Nanobody variants against a DUF2187 domain-containing protein

A surface that mixes charged and polar groups with a few aliphatic side chains is awkward to bind. Covering the aliphatic groups helps, but each polar group buried along with them gives up water and needs a new partner. The strands and loops of this site, on a DUF2187 domain-containing protein from Erysipelotrichaceae, pose that problem for a nanobody. All structures and changes in binding described here are computed, and none is measured.

The target sequence is: MLMNRFNLGDIVYFIANGYHIREATVIRTGSGFCTIKFNDNETPAGTRVRVSKLFHTKQEAEVVVEKAHNTLLY

The starting nanobody is: QLQLVESGGGLVQAGGSLRLSCTASGSSYAMGWFRQGPGKEREFVASIIVGNGNTYYVDSVKGRFTISRDNAKNTLYLQMNSLKSEDTAVYYCAAKVGRGGKRYDHWGKGTRVTVSS

Predicted complex (target, then binder):
Amino acid sequence: MLMNRFNLGDIVYFIANGYHIREATVIRTGSGFCTIKFNDNETPAGTRVRVSKLFHTKQEAEVVVEKAHNTLLY
Amino acid sequence: QLQLVESGGGLVQAGGSLRLSCTASGSSYAMGWFRQGPGKEREFVASIIVGNGNTYYVDSVKGRFTISRDNAKNTLYLQMNSLKSEDTAVYYCAAKVGRGGKRYDHWGKGTRVTVSS
């Protein structure tokens, strides 16, 4: 894919610390990256992340967290 | 079914101010303003998370626009100051009713803002 799949204003999900799913808002987009602000964060600073670290749905992020958990068990 | 009705658009001179309103028929998780200028794609302007009041802005409007919400009236506002000709657009109110992954899924019909030189 040559296009960024996230739009400005989208609510997205980022996995922190391997299992903590955080909700954020996209405030800037770029080739392969987005700047997000976490929806539970009081600090207004944006965080630049690769699009591969973002999920459109909480459910998609949960699947990744569950897969990582199951790998540790096996 | 959530309904969104915008008002407050109009003609204003550059440097002027307008306040947009959007009345919602019910509550939502998040609300926002988007705009579509002549010959342009719809773009994000500002949003607010209803539960905690956190706000988000596209860089081009920071310091000039302020999004706010009256929780009791289910009314979203956009105070637009220091207006520029590039702010000319149809402004849409949008809402995301539930948490989860879906994008903004309820939209108003829009209110037109024209900024003259």

Residues are numbered sequentially along each chain, not by an antibody scheme. The nanobody's binding loops are called CDR1, CDR2 and CDR3. Each trial is made from the best design so far and compared with it, and swaps are carried forward only where stated.

Trial 1, S28A/G98N, leaves predicted affinity about the same. The swaps remove a hydroxyl from CDR1 and add an amide side chain to CDR3. Neither the start nor this variant can be placed reliably on the target, so there are no contacts to compare.

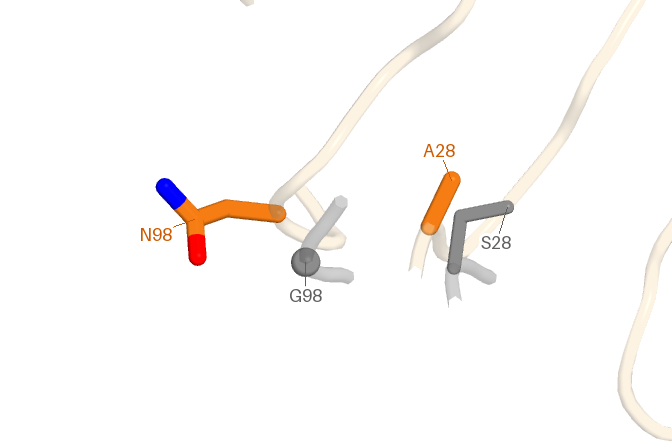
S28A/G98N has no target residue near enough to draw; in the close-ups, old side chains are gray, new ones orange and target residues blue. The close-ups each come from a single predicted structure, whose polar contacts are dashed; the text goes by what most predictions agree on, which may be fewer bonds.

Trial 2, K96S/R103K, is predicted to bind worse. CDR3 loses one positive charge and has another recast from guanidinium to amine. The binding arrangement remains uncertain, and the loss cannot be assigned to either swap.

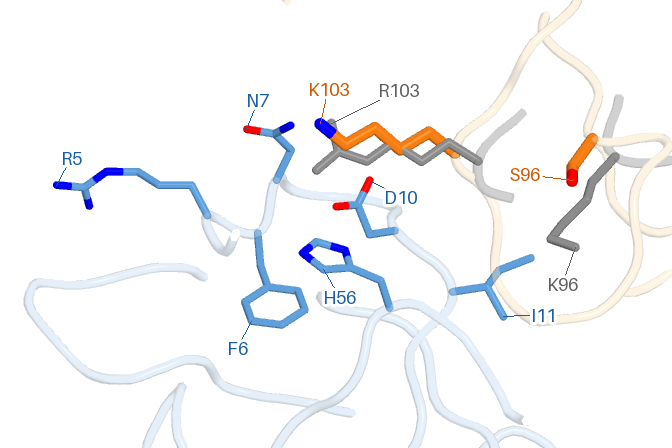
K96S/R103K is shown with target residues R5, F6, N7, D10, I11 and H56.

In trial 3, Y56R is computed to be unfavorable. An aromatic ring at the far edge of CDR2 becomes a flexible cation, but no dependable contacts are available to explain the result.

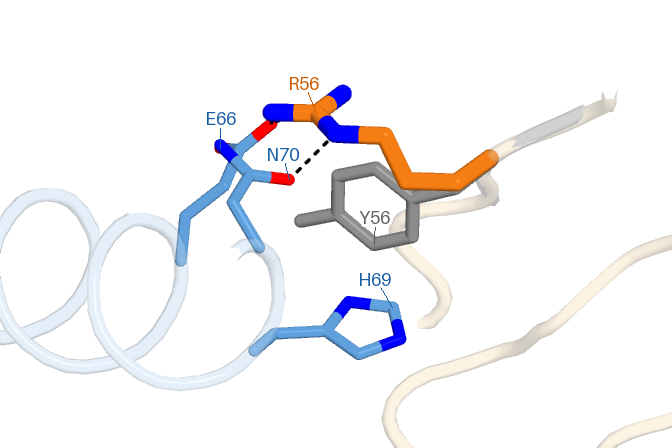
Y56R is shown with target residues E66, H69 and N70.

With I49A/Y56T in trial 4, predicted affinity is lower. Both swaps shrink side chains in or beside CDR2. They may remove useful packing surface, although the model is too uncertain to show it.

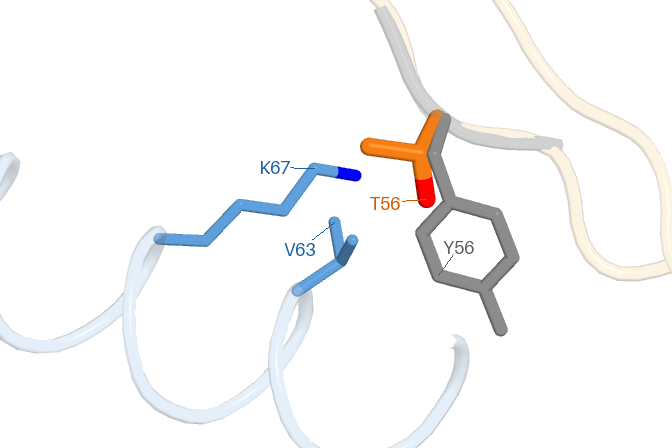
Y56T is shown with target residues V63 and K67.

Trial 5, Y29W/Y104W, is predicted to be damaging. Tyrosines in CDR1 and CDR3 give way to bulkier indoles. The nanobody still has no settled position, so the cause stays open.

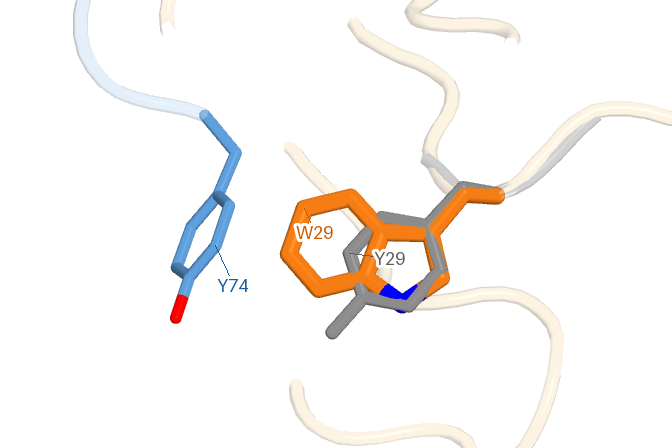
Y29W is shown with target residue Y74.

Trial 6, Y29H, is predicted to bind better and becomes the best design so far. The complex can now be modelled with confidence, and H29 in CDR1 lies against target E23 and hydrogen bonds to it. An imidazole is compact and can donate a hydrogen bond to a carboxylate. Tyrosine and tryptophan are donors too, so the advantage probably lies in histidine's size and the placement of its donor.

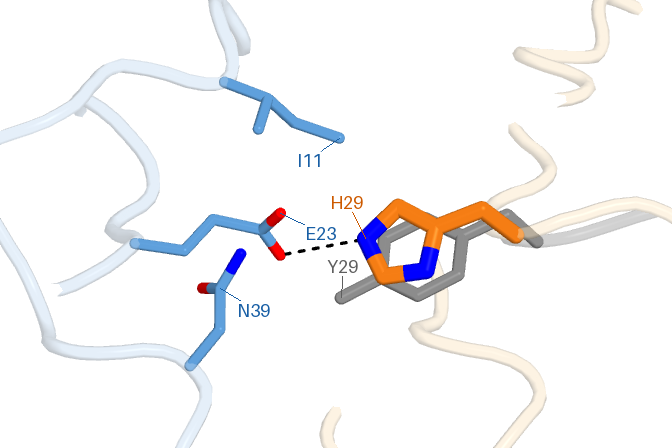
Y29H is shown with target residues I11, E23 and N39.

In trial 7, I49Q/N52H is computed to be strongly unfavorable. Before the swaps, these CDR2 residues share target N39: I49 rests against it and N52 hydrogen bonds to its backbone. Afterward, no reliable complex emerges. Making the first position polar and the second bulkier may spoil the fit around this target loop.

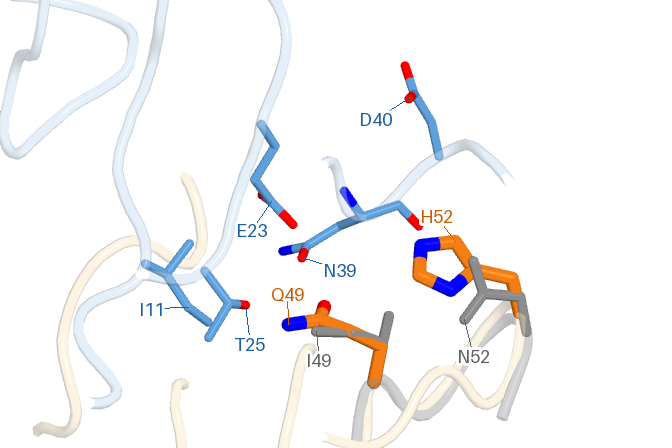
I49Q/N52H is shown with target residues I11, E23, T25, N39 and D40.

Trial 8, R99M/G101H, is predicted to bind far worse. In CDR3, R99 forms a salt bridge with target E23, while G101 grazes target H56 and T57. Methionine cannot keep the charge pair, and histidine adds bulk where glycine allows a flexible backbone. Either could matter, as the variant's placement is uncertain.

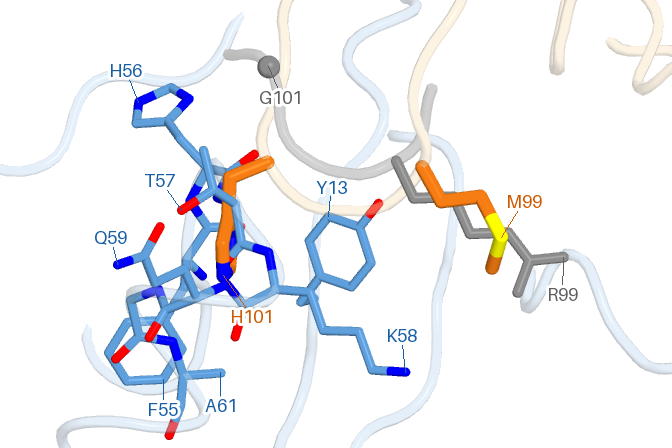
R99M/G101H is shown with target residues including Y13, H56, T57 and K58.

For K96R/R99S in trial 9, predicted affinity is much lower. Binder K96 lies against target I11, a reminder that lysine offers a hydrocarbon stem as well as a charge. Arginine's broader tip may fit poorly there, and serine gives up the bridge from position 99 to target E23. The new contacts cannot be read with confidence.

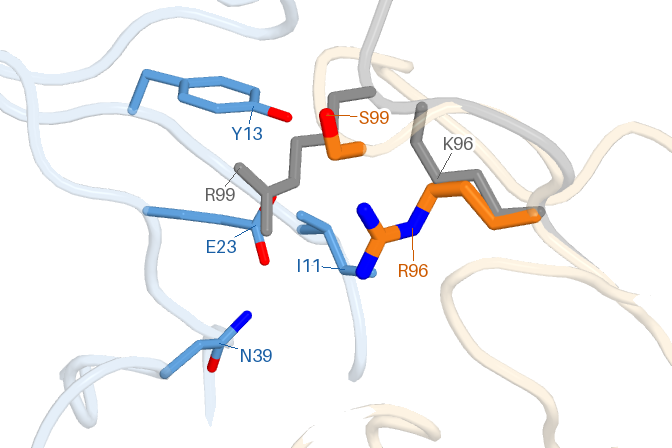
K96R/R99S is shown with target residues I11, Y13, E23 and N39.

Trial 10, K96E/R103L, is predicted to be severely damaging, and the binding mode becomes unclear. The swaps reverse the charge beside target I11 and remove the salt bridge from binder R103 to target D10. A more negative CDR3 plausibly sits badly on a surface carrying D10 and E23.

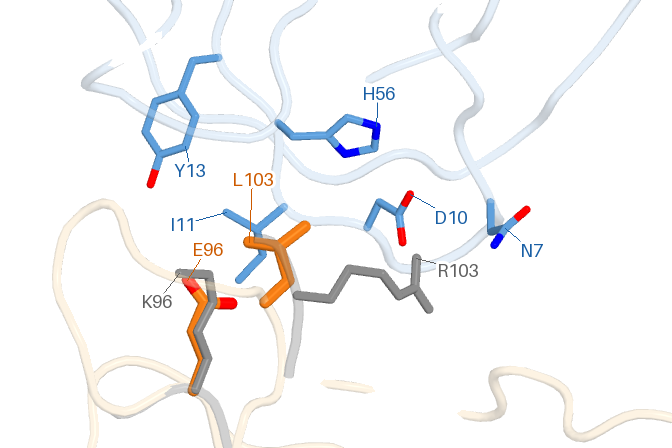
K96E/R103L is shown with target residues N7, D10, I11, Y13 and H56.

In trial 11, R99M/R103K is predicted to bind much worse. The arginines paired with target E23 and D10 are both replaced, and no trustworthy arrangement remains. Lysine keeps a positive charge but lacks arginine's flat array of hydrogen bond donors. Neither swap is tested alone, so their shares of the loss are unknown.

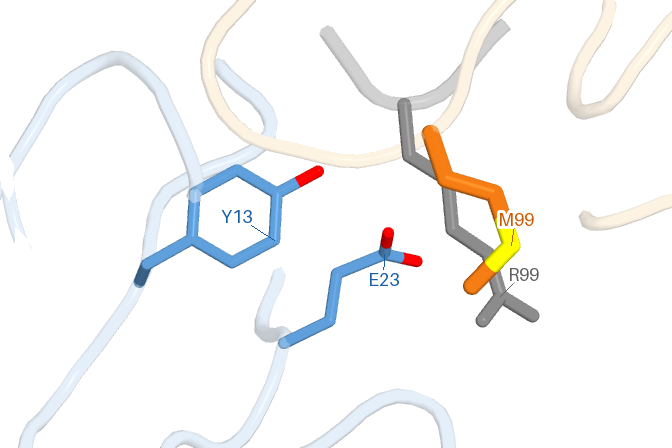
R99M is shown with target residues Y13 and E23.

Trial 12, R103Y, is predicted to be tolerated, with no clear gain, so R103 stays. The salt bridge to target D10 disappears, and tyrosine makes no lasting contact in its place. This single swap suggests that the bridge contributes little, as is common when a charge pair barely repays the cost of shedding water.

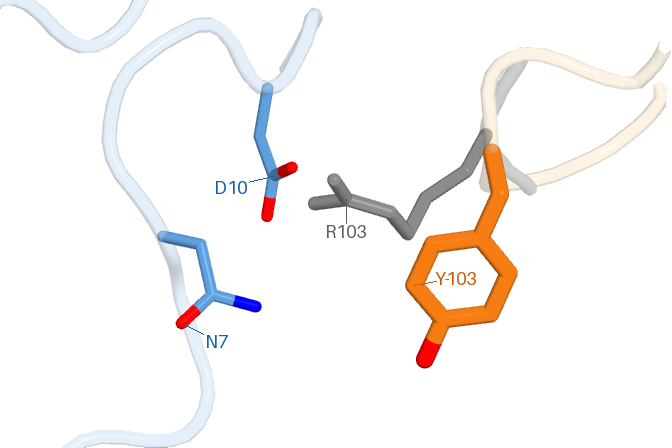
R103Y is shown with target residues N7 and D10.

Trial 13, K102Q/Y104L, is computed to be highly unfavorable. In CDR3, K102 leans on target H56, and Y104 only brushes target G9 and I11. The variant cannot be positioned reliably. These modest contacts hardly explain so large a loss, and an effect on the loop's own shape is possible.

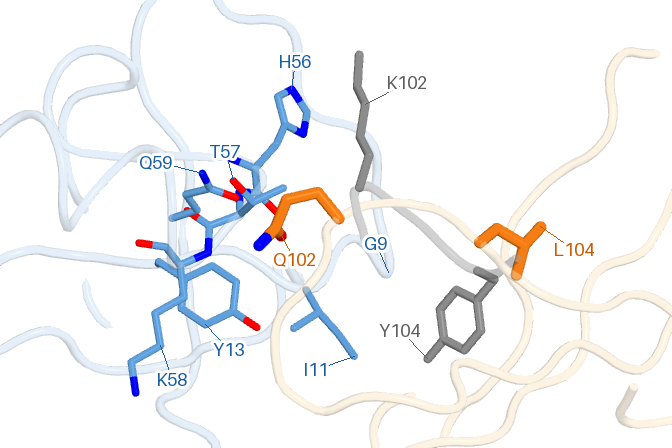
K102Q/Y104L is shown with target residues including G9, I11, Y13 and H56.

With N52S/Y56H in trial 14, predicted affinity is essentially unchanged, and the swaps are not kept. Serine preserves the hydrogen bond from position 52 to the backbone of target N39. Histidine, like tyrosine, sits against target T25 and K37 and hydrogen bonds to N39, and it also reaches target I27. Different side chains appear able to do the same jobs here.

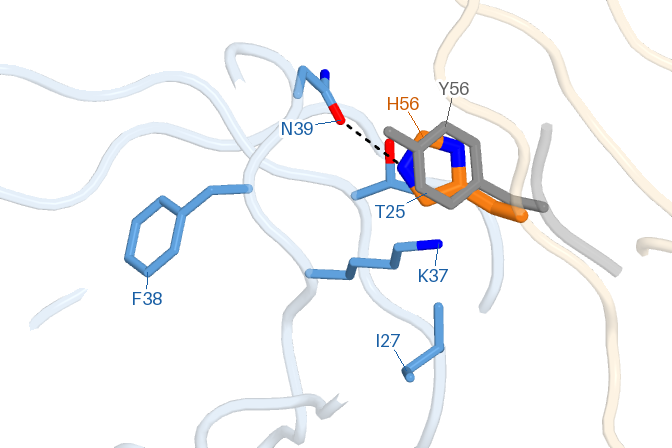
Y56H is shown with target residues T25, I27, K37, F38 and N39.

Trial 15, S47A/G101L, is predicted to bind far worse. Binder S47, just before CDR2, skims target T25, while G101 lightly meets target H56 and T57. The lost hydroxyl or the bulky leucine could be responsible, but without a dependable model of the variant they cannot be separated.

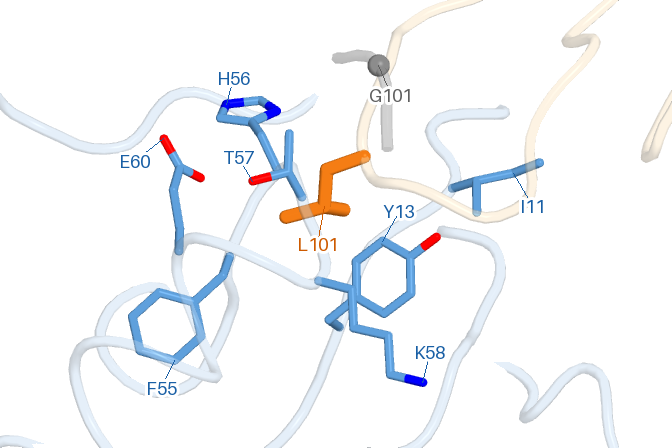
G101L is shown with target residues including Y13, H56, T57 and K58.

In trial 16, A30W sharply lowers predicted affinity. This CDR1 alanine, next to binder H29, just reaches target I11, whereas the tryptophan variant has no well-defined placement. There is probably too little room for an indole. A light contact need not mean an empty pocket.

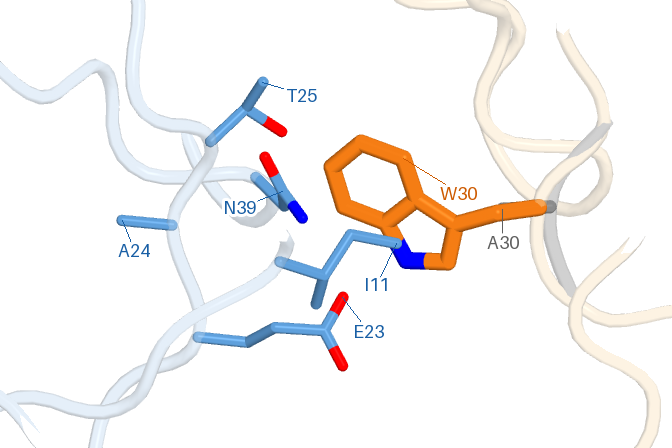
A30W is shown with target residues I11, E23, A24, T25 and N39.

Trial 17, Y56S/G101T, is predicted to bind far better, and both swaps join Y29H in the best design so far. Serine keeps the contact with target T25 but gives up tyrosine's packing against K37 and its hydrogen bond to N39. Its neighbors engage those residues instead: binder N54 settles against target N39, and binder T55 gains a backbone hydrogen bond with target K37. The smaller side chain may let CDR2 approach more closely. Binder T101, like glycine, only grazes target H56 and T57, though it could stiffen CDR3 without the bulk of histidine or leucine. Neither swap can take sole credit, and the gain comes despite binder R99 now lying near the similarly charged target K58.

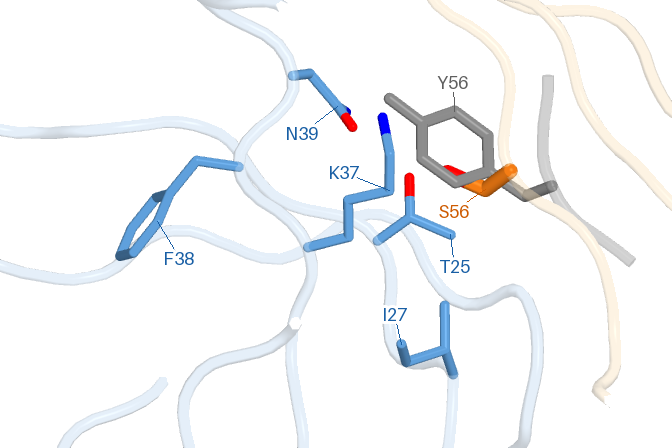
Y56S is shown with target residues T25, I27, K37, F38 and N39.

In trial 18, R99I/K102S is computed to be strongly favorable, and both swaps are kept. Binder R99 has mixed contacts beforehand: it bridges to target E23, lies against Y13 and K58, and shares a backbone hydrogen bond with K58, but it also holds its charge near that lysine's. Isoleucine sheds all of these and merely brushes target T57. At position 102, lysine simply rests on target H56, whereas serine fits against D10 and H56, forms backbone-to-backbone hydrogen bonds with I11 and H56, and makes a further hydrogen bond to H56. Binder R103 also gains contact with target N7. Closer backbone pairing and relief of repulsion plausibly outweigh the lost bridge, although the swaps are not separated. Arginine is thus not indispensable at 99, and the earlier losses on replacing it may reflect the accompanying swaps, the particular replacement or the earlier background.

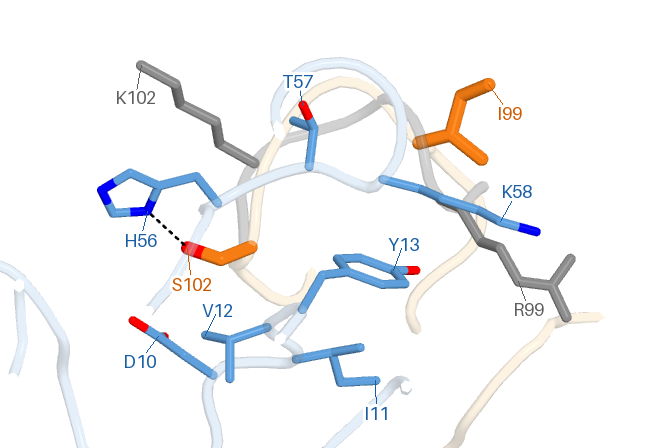
R99I/K102S is shown with target residues D10, I11, V12, Y13, H56, T57 and K58.

The best design overall is Y29H/Y56S/R99I/G101T/K102S. It is predicted to bind far better than the start, with a confidently modelled interface.

Its sequence is: QLQLVESGGGLVQAGGSLRLSCTASGSSHAMGWFRQGPGKEREFVASIIVGNGNTSYVDSVKGRFTISRDNAKNTLYLQMNSLKSEDTAVYYCAAKVGIGTSRYDHWGKGTRVTVSS

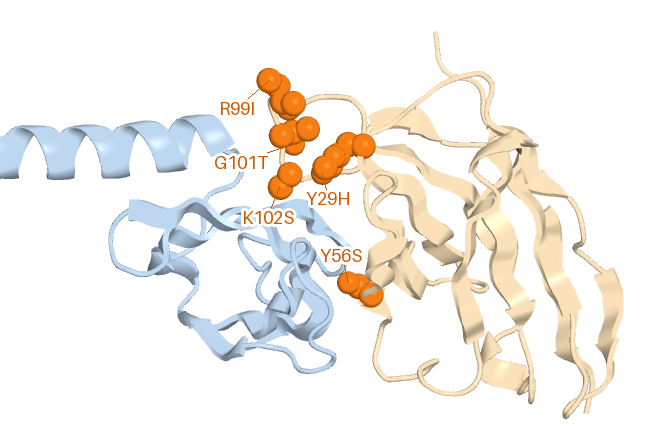
The whole final complex is shown with the target pale blue, the binder pale orange and the side chains that differ from the start as orange spheres.

The predictions favor a binder that meets this target with compact side chains and well-placed hydrogen bonds, many involving backbone. The clearest single preference is histidine at binder position 29, facing target E23. Around CDR2, the favored arrangement has aliphatic I49 against target N39, a small polar residue at 52 bonding to that residue's backbone, N54 bonding to the backbone of target N39 and N41, T55 bonding to target K37, and a small serine at 56 against target T25. In CDR3, it has serine at 102 pairing with target I11 and H56, together with uncharged I99 and T101, while K96 and Y104 cover target I11. In the framework, F44 lies against target L8 and G9, and D59 pairs with target R28, although binder K62 brings a like charge near that arginine. The bridge from binder R103 to target D10 appears optional where it is tested alone.

The predictions argue against a bulky residue at binder position 30. Less directly, because the evidence comes from paired swaps, they also discourage large side chains at 101, a more negative CDR3, a positive charge close to target K58, and replacing binder I49, K96 or Y104.